# Shaping a nanobody for a bacterial cytoskeletal protein

How does a binder grip a surface where greasy side chains sit among polar ones and backbone groups offer hydrogen bonds? That is the problem posed by this patch of strands and loop on a bacterial polymer-forming cytoskeletal protein. All structures and binding effects here are computed, not measured.

Target: MQPSIGPESQKFSLFGKGSKIKGTFYLKGVTRLSSIVEGEIIMEDDEDLSIEREGEVKGLIKCFNLNIYGKLEGEIEARGKVTIYPSATFLGKINAQSISIHPGAQINMEGHTLL

Starting nanobody: DVQLVESGGGLVQAGGSLRVSCAASGRTSSIFVVGWFRQAPGKEREFVAAIFWSGGITYYADSVKGRFTISRDSAKNTVYLQMNSLKPEDTAVYYCAAILKGRFVRLGDEKDYDYWGQGTQVTVSS

Backbone model:
């Protein structure tokens, strides 16, 4: 049985900036992560998920829309749009309905749109 | 090991359209991204648009978003830049460039592009 530990389902992180948490997180509501997460983040609704500039995620993200301002390493399975902002660093794979990458983003990735 | 050849530049009136092409040859399976840059007289070269070689994800500078469309014909190893609603400030030499797989890159940073074409002149008259 995987523990379900939700950082923040609201507008701020449940844990302080720079906190390191590990596990599988099942989340609802607009979510902004400023902590360091290793594991799986699963959005159970179609609300936006954002990895803030101070946030780092290593692992798997399943979501609708994803905004990346911080560091993400791993796999993204988005049913909507993934946006990679200028401050972001991304390593891994993206499957999404659409992918938007802004100038300045540092990327090393494979990306597939769901067509 | 990758060669890039631009074509399709020319003279066009403001408000008009033009399509430029970038044909890639050589070790094209190693290409990660093809981008377009432009350099106006007396200005630094600036990013215009990029497309992922596989998957077709596109990426645009704000100054051309909504007016320019980048696309790829994988059967011909060719990338196109369709330029609509052209303005005199779009006048420049347009260069295509390619990034190879295997490292972190910034798509808008010309220093991360490994191979460059010789450029094609686009002139927009008022």
């Amino acid at each position: 049985m995987q523990p379900s530990i939700g950082p923040e389902s609201q507008k701020f992180s449940l844990f302080g900036k720079g906190s390191k948490i590990k596990g599988t997180f099942y989340l609802k509501g607009v979510t902004r992560l400023s902590s360091i997460v290793e594991g799986e983040i699963i959005m159970e609704d179609d609300e936006d998920l954002s990895i803030e500039r101070e946030g780092e995620v290593k692992g798997l993200i399943k979501c609708f829309n994803l905004n990346i301002y911080g560091k993400l390493e791993g796999e993204i399975e988005a049913r909507g749009k993934v946006t990679i902002y200028p401050s972001a660093t991304f390593l891994g794979k993206i499957n999404a309905q659409s992918i938007s990458i802004h100038p300045g983003a540092q990327i090393n990735m494979e990306g597939h749109t769901l067509l | 090991d990758v060669q890039l050849v631009e074509s399709g530049g020319g003279l066009v009136q403001a408000g008009g359209s033009l399509r430029v092409s970038c044909a890639a040859s050589g070790r094209t399976s190693s290409i990660f991204v093809v981008g377009w840059f432009r350099q106006a007289p007396g200005k630094e070269r600036e990013f215009v648009a990029a497309i992922f070689w596989s998957g077709g994800i596109t990426y645009y500078a704000d100054s051309v978003k909504g007016r320019f469309t980048i696309s790829r014909d994988s059967a011909k190893n060719t990338v196109y830049l369709q330029m609509n609603s052209l303005k005199p400030e779009d006048t420049a030499v347009y260069y295509c460039a390619a990034i190879l797989k295997g490292r972190f890159v910034r798509l808008g940073d010309e220093k991360d592009y490994d191979y460059w074409g010789q450029g094609t002149q686009v002139t927009v008259s008022s």

Numbering runs sequentially along each chain, without an antibody scheme. Target residues are marked as such, and all others are the nanobody's. Each design is built on and compared with the baseline, the best design so far.

## Design 1: R106L

R106 in CDR3 lies against target G104 and Q106 and hydrogen-bonds to that glycine's backbone. What does leucine do here?

Result: Predicted affinity is lower, and no reliable pose emerges. Arginine's long, flexible, polar side chain may suit this loop edge better.

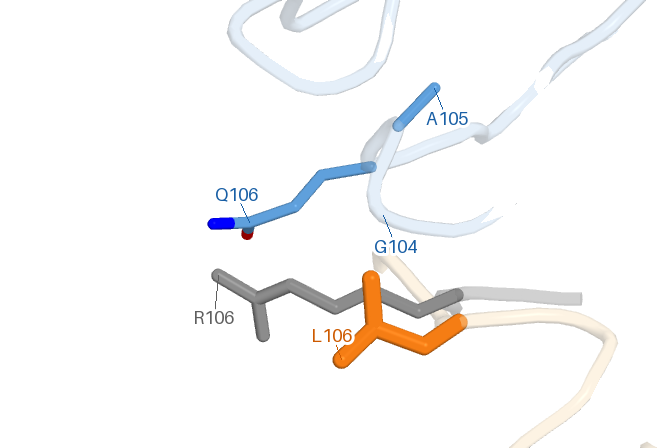
R106L beside target G104, A105 and Q106, with the old side chain gray, the new one orange and target residues blue, as in all close-ups. In every panel, a dashed line is a polar contact in that particular model; only those that persist from model to model count as bonds in the text.

## Design 2: R103Q, F104L, R106T

In CDR3, R103 grazes target I107 and N108, F104 covers target T89, L91 and Q106 to N108, and R106 meets the target's loop. What if all three shrink?

Result: This is expected to be a weaker binder, with an uncertain pose. Two positive charges and a ring go together, so no single change can be blamed.

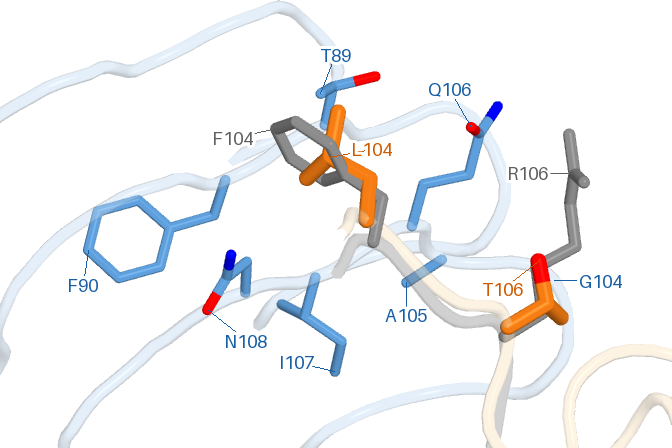
F104L and R106T with target T89, F90 and G104 to N108.

## Design 3: R103E

R103 only brushes target I107 and N108. Does reversing its charge matter?

Result: The change is predicted to diminish binding, and the complex cannot be modelled with confidence. Such faint contacts do not explain the loss.

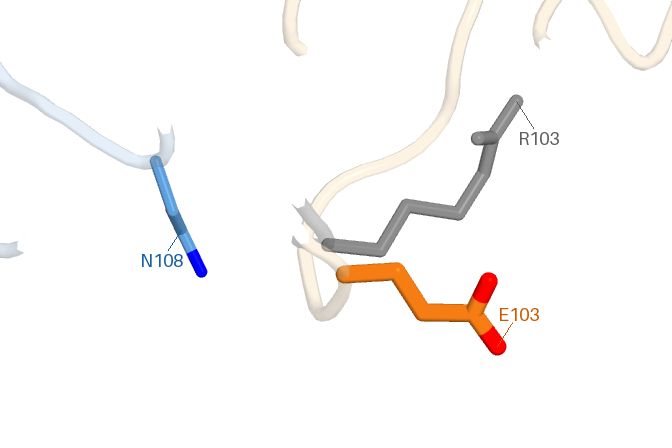
R103E near target N108.

## Design 4: L107E

L107 in CDR3 rests on target I101 and I107. How does glutamate fare?

Result: It is predicted to destabilize the complex greatly, leaving no dependable pose. A carboxylate beside two isoleucines would probably lose its water without gaining a partner.

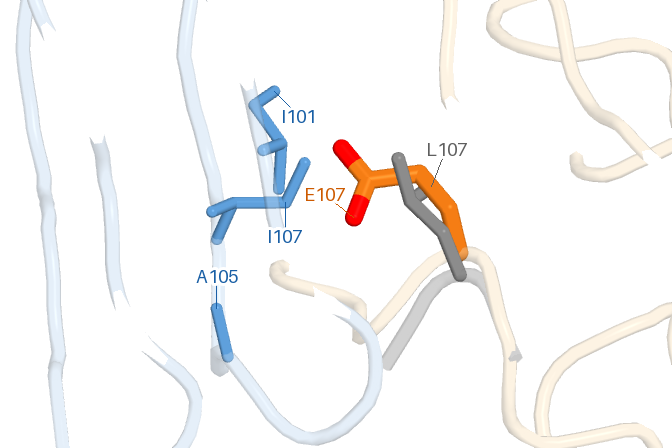
L107E laid onto the earlier pose, with target I101, A105 and I107.

## Design 5: F52I

F52 in CDR2 touches target I101, I107 and M109. What happens with a smaller, branched side chain?

Result: Predicted affinity is higher, and F52I joins the baseline. I52 retains only target M109, so added contact is not the explanation. A compact hydrophobic residue may simply fit more comfortably.

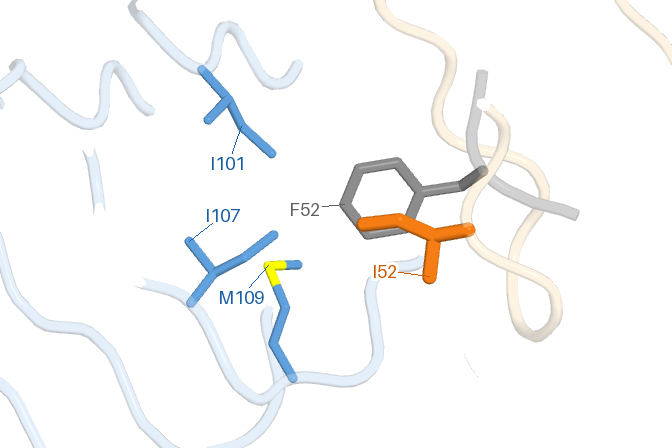
F52I with target I101, I107 and M109.

## Design 6: S54E, T58E, F104L

In CDR2, S54 hydrogen-bonds to target E110, while T58 has no lasting contact. F104 now spans target T89 to L91 and Q106 to N108. What do two acids and a leucine bring?

Result: Together they are predicted to boost binding, and all three are kept. E54 lies against target E110 despite their like charges and forms a backbone hydrogen bond with target G111. E58 makes no stable contact, L104 touches target Q106 and I107, and R103 gains a backbone hydrogen bond to target N108. The new bonds may help, but no change can be credited alone.

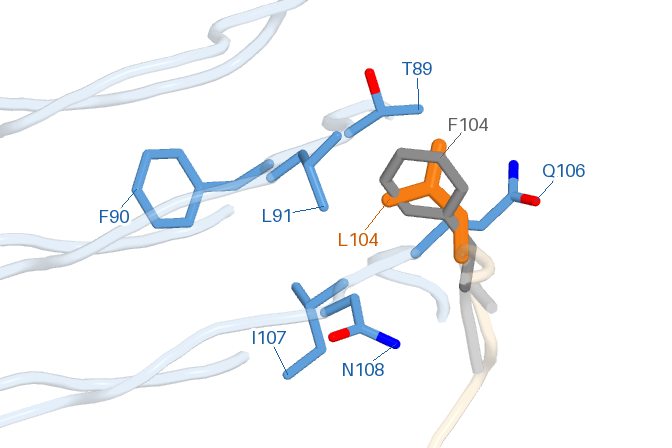
F104L with target T89 to L91 and Q106 to N108.

## Design 7: G55Y, R106T, L107S

G55 in CDR2 skims target G111 and H112, R106 contacts target G104 and Q106, and L107 touches target I107. What follows from three hydroxyl-bearing replacements?

Result: A much weaker binder is expected, with no trustworthy pose. Lost packing at 106 and 107 or crowding at 55 could each contribute.

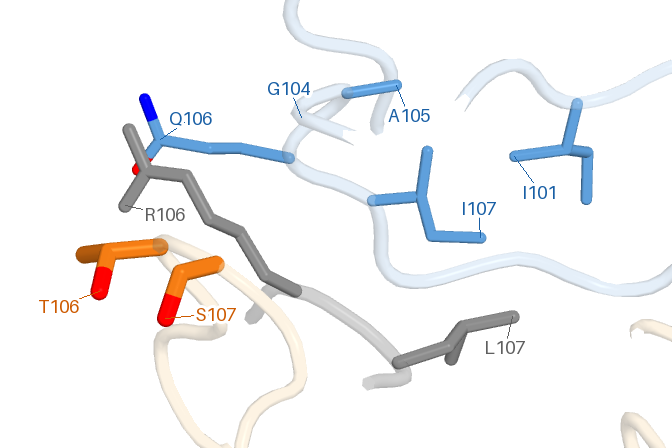
R106T and L107S laid onto the earlier pose, with target I101 and G104 to I107.

## Design 8: L107F

L107 leans on target I107. How does an aromatic ring compare?

Result: Predicted affinity is far lower, and the pose is unresolved. Since glutamate also fares badly, this spot seems to need leucine's shape as well as its hydrophobicity.

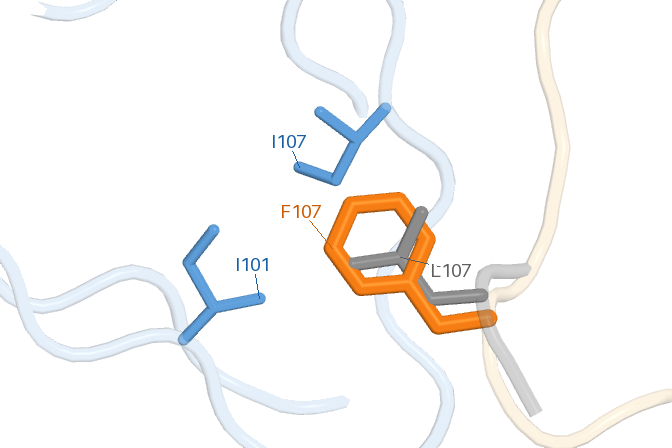
L107F with target I101 and I107.

## Design 9: F32P

F32 in CDR1 lies across target I107, N108 and M109. What does proline do?

Result: It is predicted to be highly damaging, with no convincing pose. Proline removes the broad aromatic face and constrains the backbone, and either could be costly.

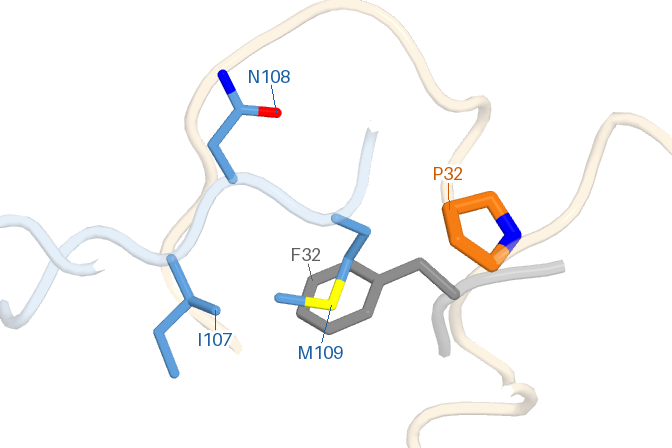
F32P with target I107, N108 and M109.

## Design 10: I99A

The nanobody's I99, near the base of CDR3, has no persistent target contact. Does trimming it make a difference?

Result: The change is predicted to stabilize the complex greatly and enters the baseline. A99 makes no lasting contact either, but L100 and G102 gain backbone hydrogen bonds to target N108, and L107 regains target I101. The smaller side chain probably lets CDR3 settle against the target.

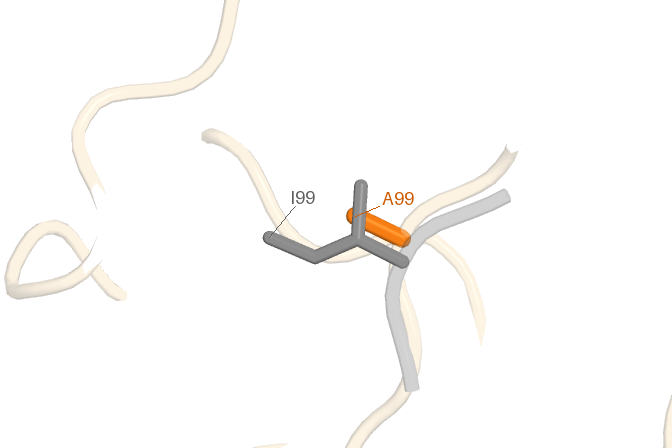
I99A, with no target residue close enough to be drawn.

## Design 11: F32Y

F32 still covers target I107 to M109. What is the effect of one added hydroxyl?

Result: Binding is predicted to diminish sharply, and no firm pose is found. The ring's tip may have neither room nor a partner for a polar group.

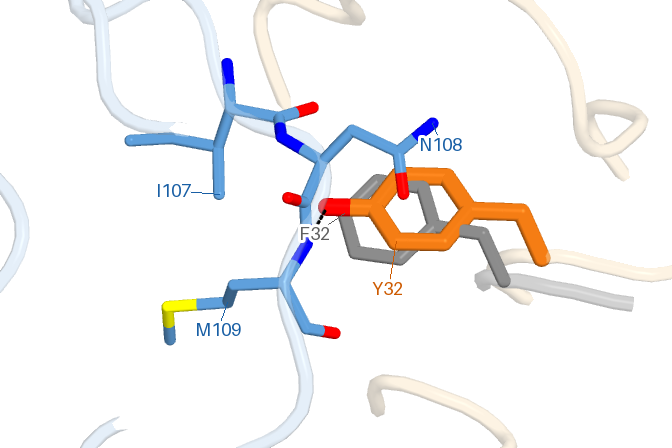
F32Y with target I107, N108 and M109.

## Design 12: I52E

I52 sits against target M109. How does an acid behave there?

Result: Predicted affinity is much lower, with the pose in doubt. Phenylalanine and isoleucine both make hydrophobic contact here, which a charged side chain is unlikely to replace.

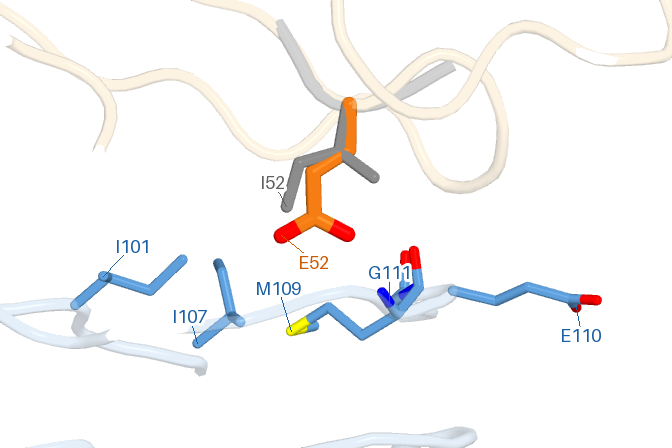
I52E laid onto the earlier pose, with target I101, I107 and M109 to G111.

## Design 13: I57W

I57 in CDR2 nestles against target I99 and G111. What does tryptophan's larger surface do?

Result: It is predicted to destabilize the complex severely. W57 touches target S98, I99 and T113 but leaves target G111. Meanwhile, L104 loses target L91, and E54 comes close to the like charge of target E110. The bulky ring may shift the whole nanobody.

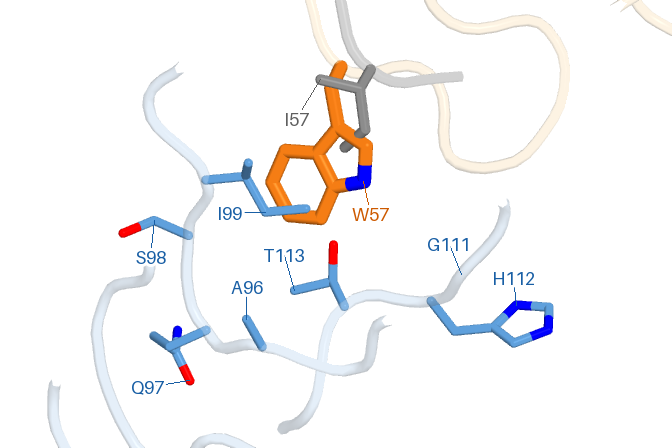
I57W with target A96 to I99 and G111 to T113.

## Design 14: E54N

E54 touches target E110 and shares a backbone hydrogen bond with target G111. Does removing its charge matter?

Result: The change is predicted to be tolerated, with about the same affinity, and the baseline keeps E54. N54 preserves both contacts, though R106 loses target G104. The backbone bond probably matters more here than the charge.

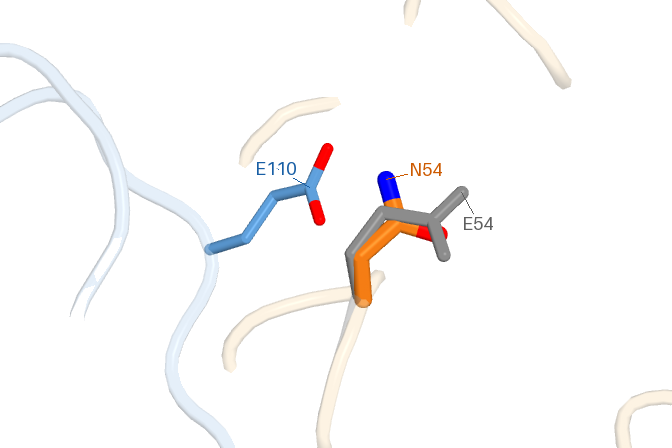
E54N beside target E110.

## Design 15: F32T

How does a small, branched threonine compare with F32 over target I107, N108 and M109?

Result: This design is expected to be a far weaker binder. T32 only grazes target N108 and M109, and G102 loses its backbone hydrogen bond to target N108. The phenyl ring may both supply packing and support the CDR3 contacts.

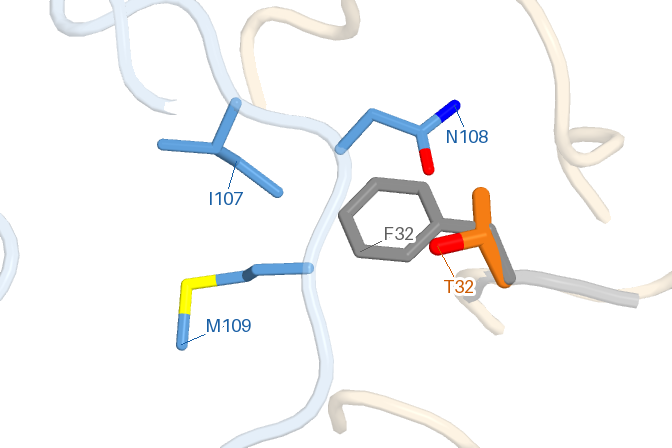
F32T with target I107, N108 and M109.

## Design 16: G102D, L104Y, L107I

G102 hydrogen-bonds through its backbone to target N108. L104 touches target T89, L91, Q106 and I107, and L107 touches target I101 and I107. What happens when all three change?

Result: The combination is predicted to be very damaging. Y104 adds target F90, but D102 gives up the hydrogen bond and I107 in the nanobody loses target I101. These losses may outweigh the extra packing, though their shares cannot be separated.

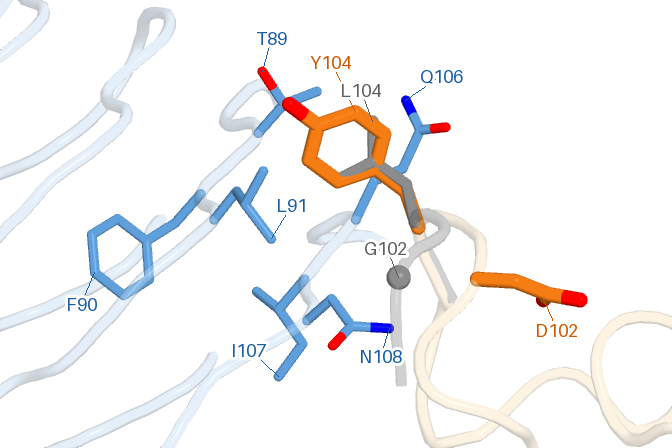
L104Y and G102D with target T89 to L91 and Q106 to N108.

## Design 17: R106Y

R106 now lies against target G104 and Q106 without its earlier hydrogen bond. How does tyrosine fare?

Result: Predicted affinity is far lower. Y106 keeps both contacts, adds target A105 and hydrogen-bonds to target Q106, while L104 loses target L91. The local gains do not explain the outcome. As with leucine, arginine's flexibility or charge may be missed.

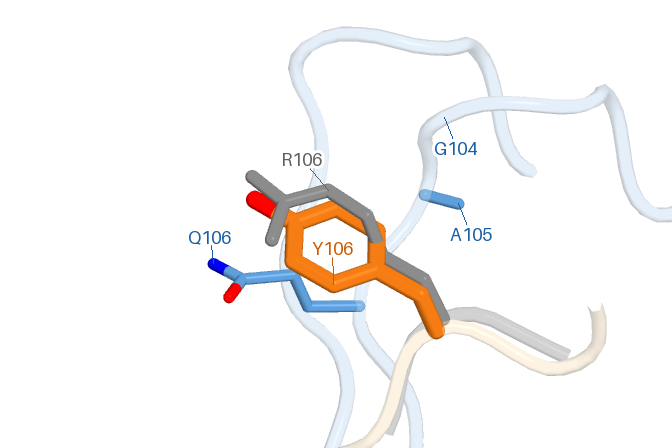
R106Y with target G104, A105 and Q106.

## Design 18: F32G

What if F32, which spans target I107 to M109, loses its side chain altogether?

Result: Glycine is predicted to diminish binding drastically, and no credible pose remains. Together with proline, tyrosine and threonine, this suggests a need for a large, wholly nonpolar side chain.

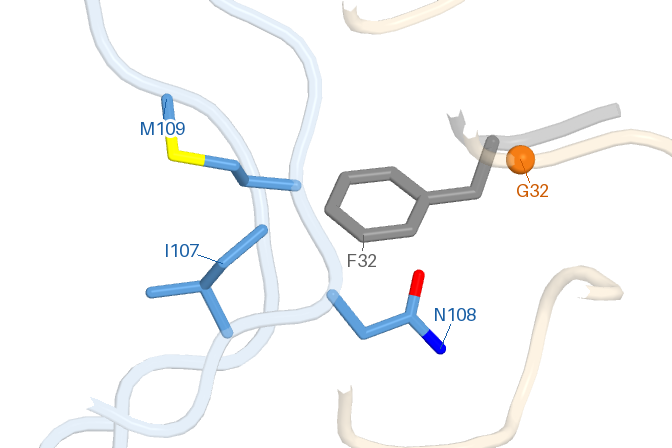
F32G with target I107, N108 and M109.

## The best design

Design 10 is the best overall, carrying F52I, S54E, T58E, I99A and F104L. It is expected to be a far stronger binder than the starting nanobody, and its interface is modelled with confidence.

Final nanobody: DVQLVESGGGLVQAGGSLRVSCAASGRTSSIFVVGWFRQAPGKEREFVAAIIWEGGIEYYADSVKGRFTISRDSAKNTVYLQMNSLKPEDTAVYYCAAALKGRLVRLGDEKDYDYWGQGTQVTVSS

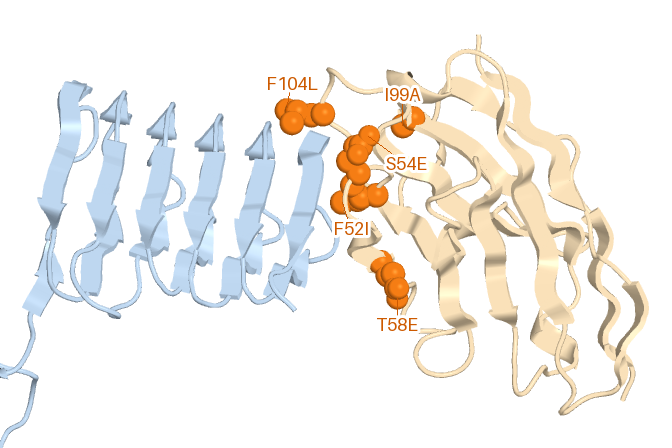
The whole final complex, with the target pale blue, the nanobody pale orange and side chains that differ from the start as orange spheres.

## What this target wants from a binder

The predictions favor hydrophobic side chains of well-matched shape: F32 over target I107 to M109, I52 on target M109, I57 against target I99 and G111, and L107 on target I101 and I107. L104 extends this surface to target L91, though it is never changed in isolation. Y59, never varied, covers target I101 and P103.

They also favor backbone hydrogen bonds, from V105 to target I107, from L100, G102 and R103 to target N108, and from position 54 to target G111. A small residue at nanobody position 99 appears to help CDR3 make these contacts. Arginine is preferred at 103 and 106, while 54 accepts glutamate or asparagine.

The predictions argue against acids at 52, 103 and 107, bulky rings at 57, 106 and 107, and every replacement tried for F32. A change that adds contacts can still lower predicted affinity, so it is worth checking what the rest of the interface gives up.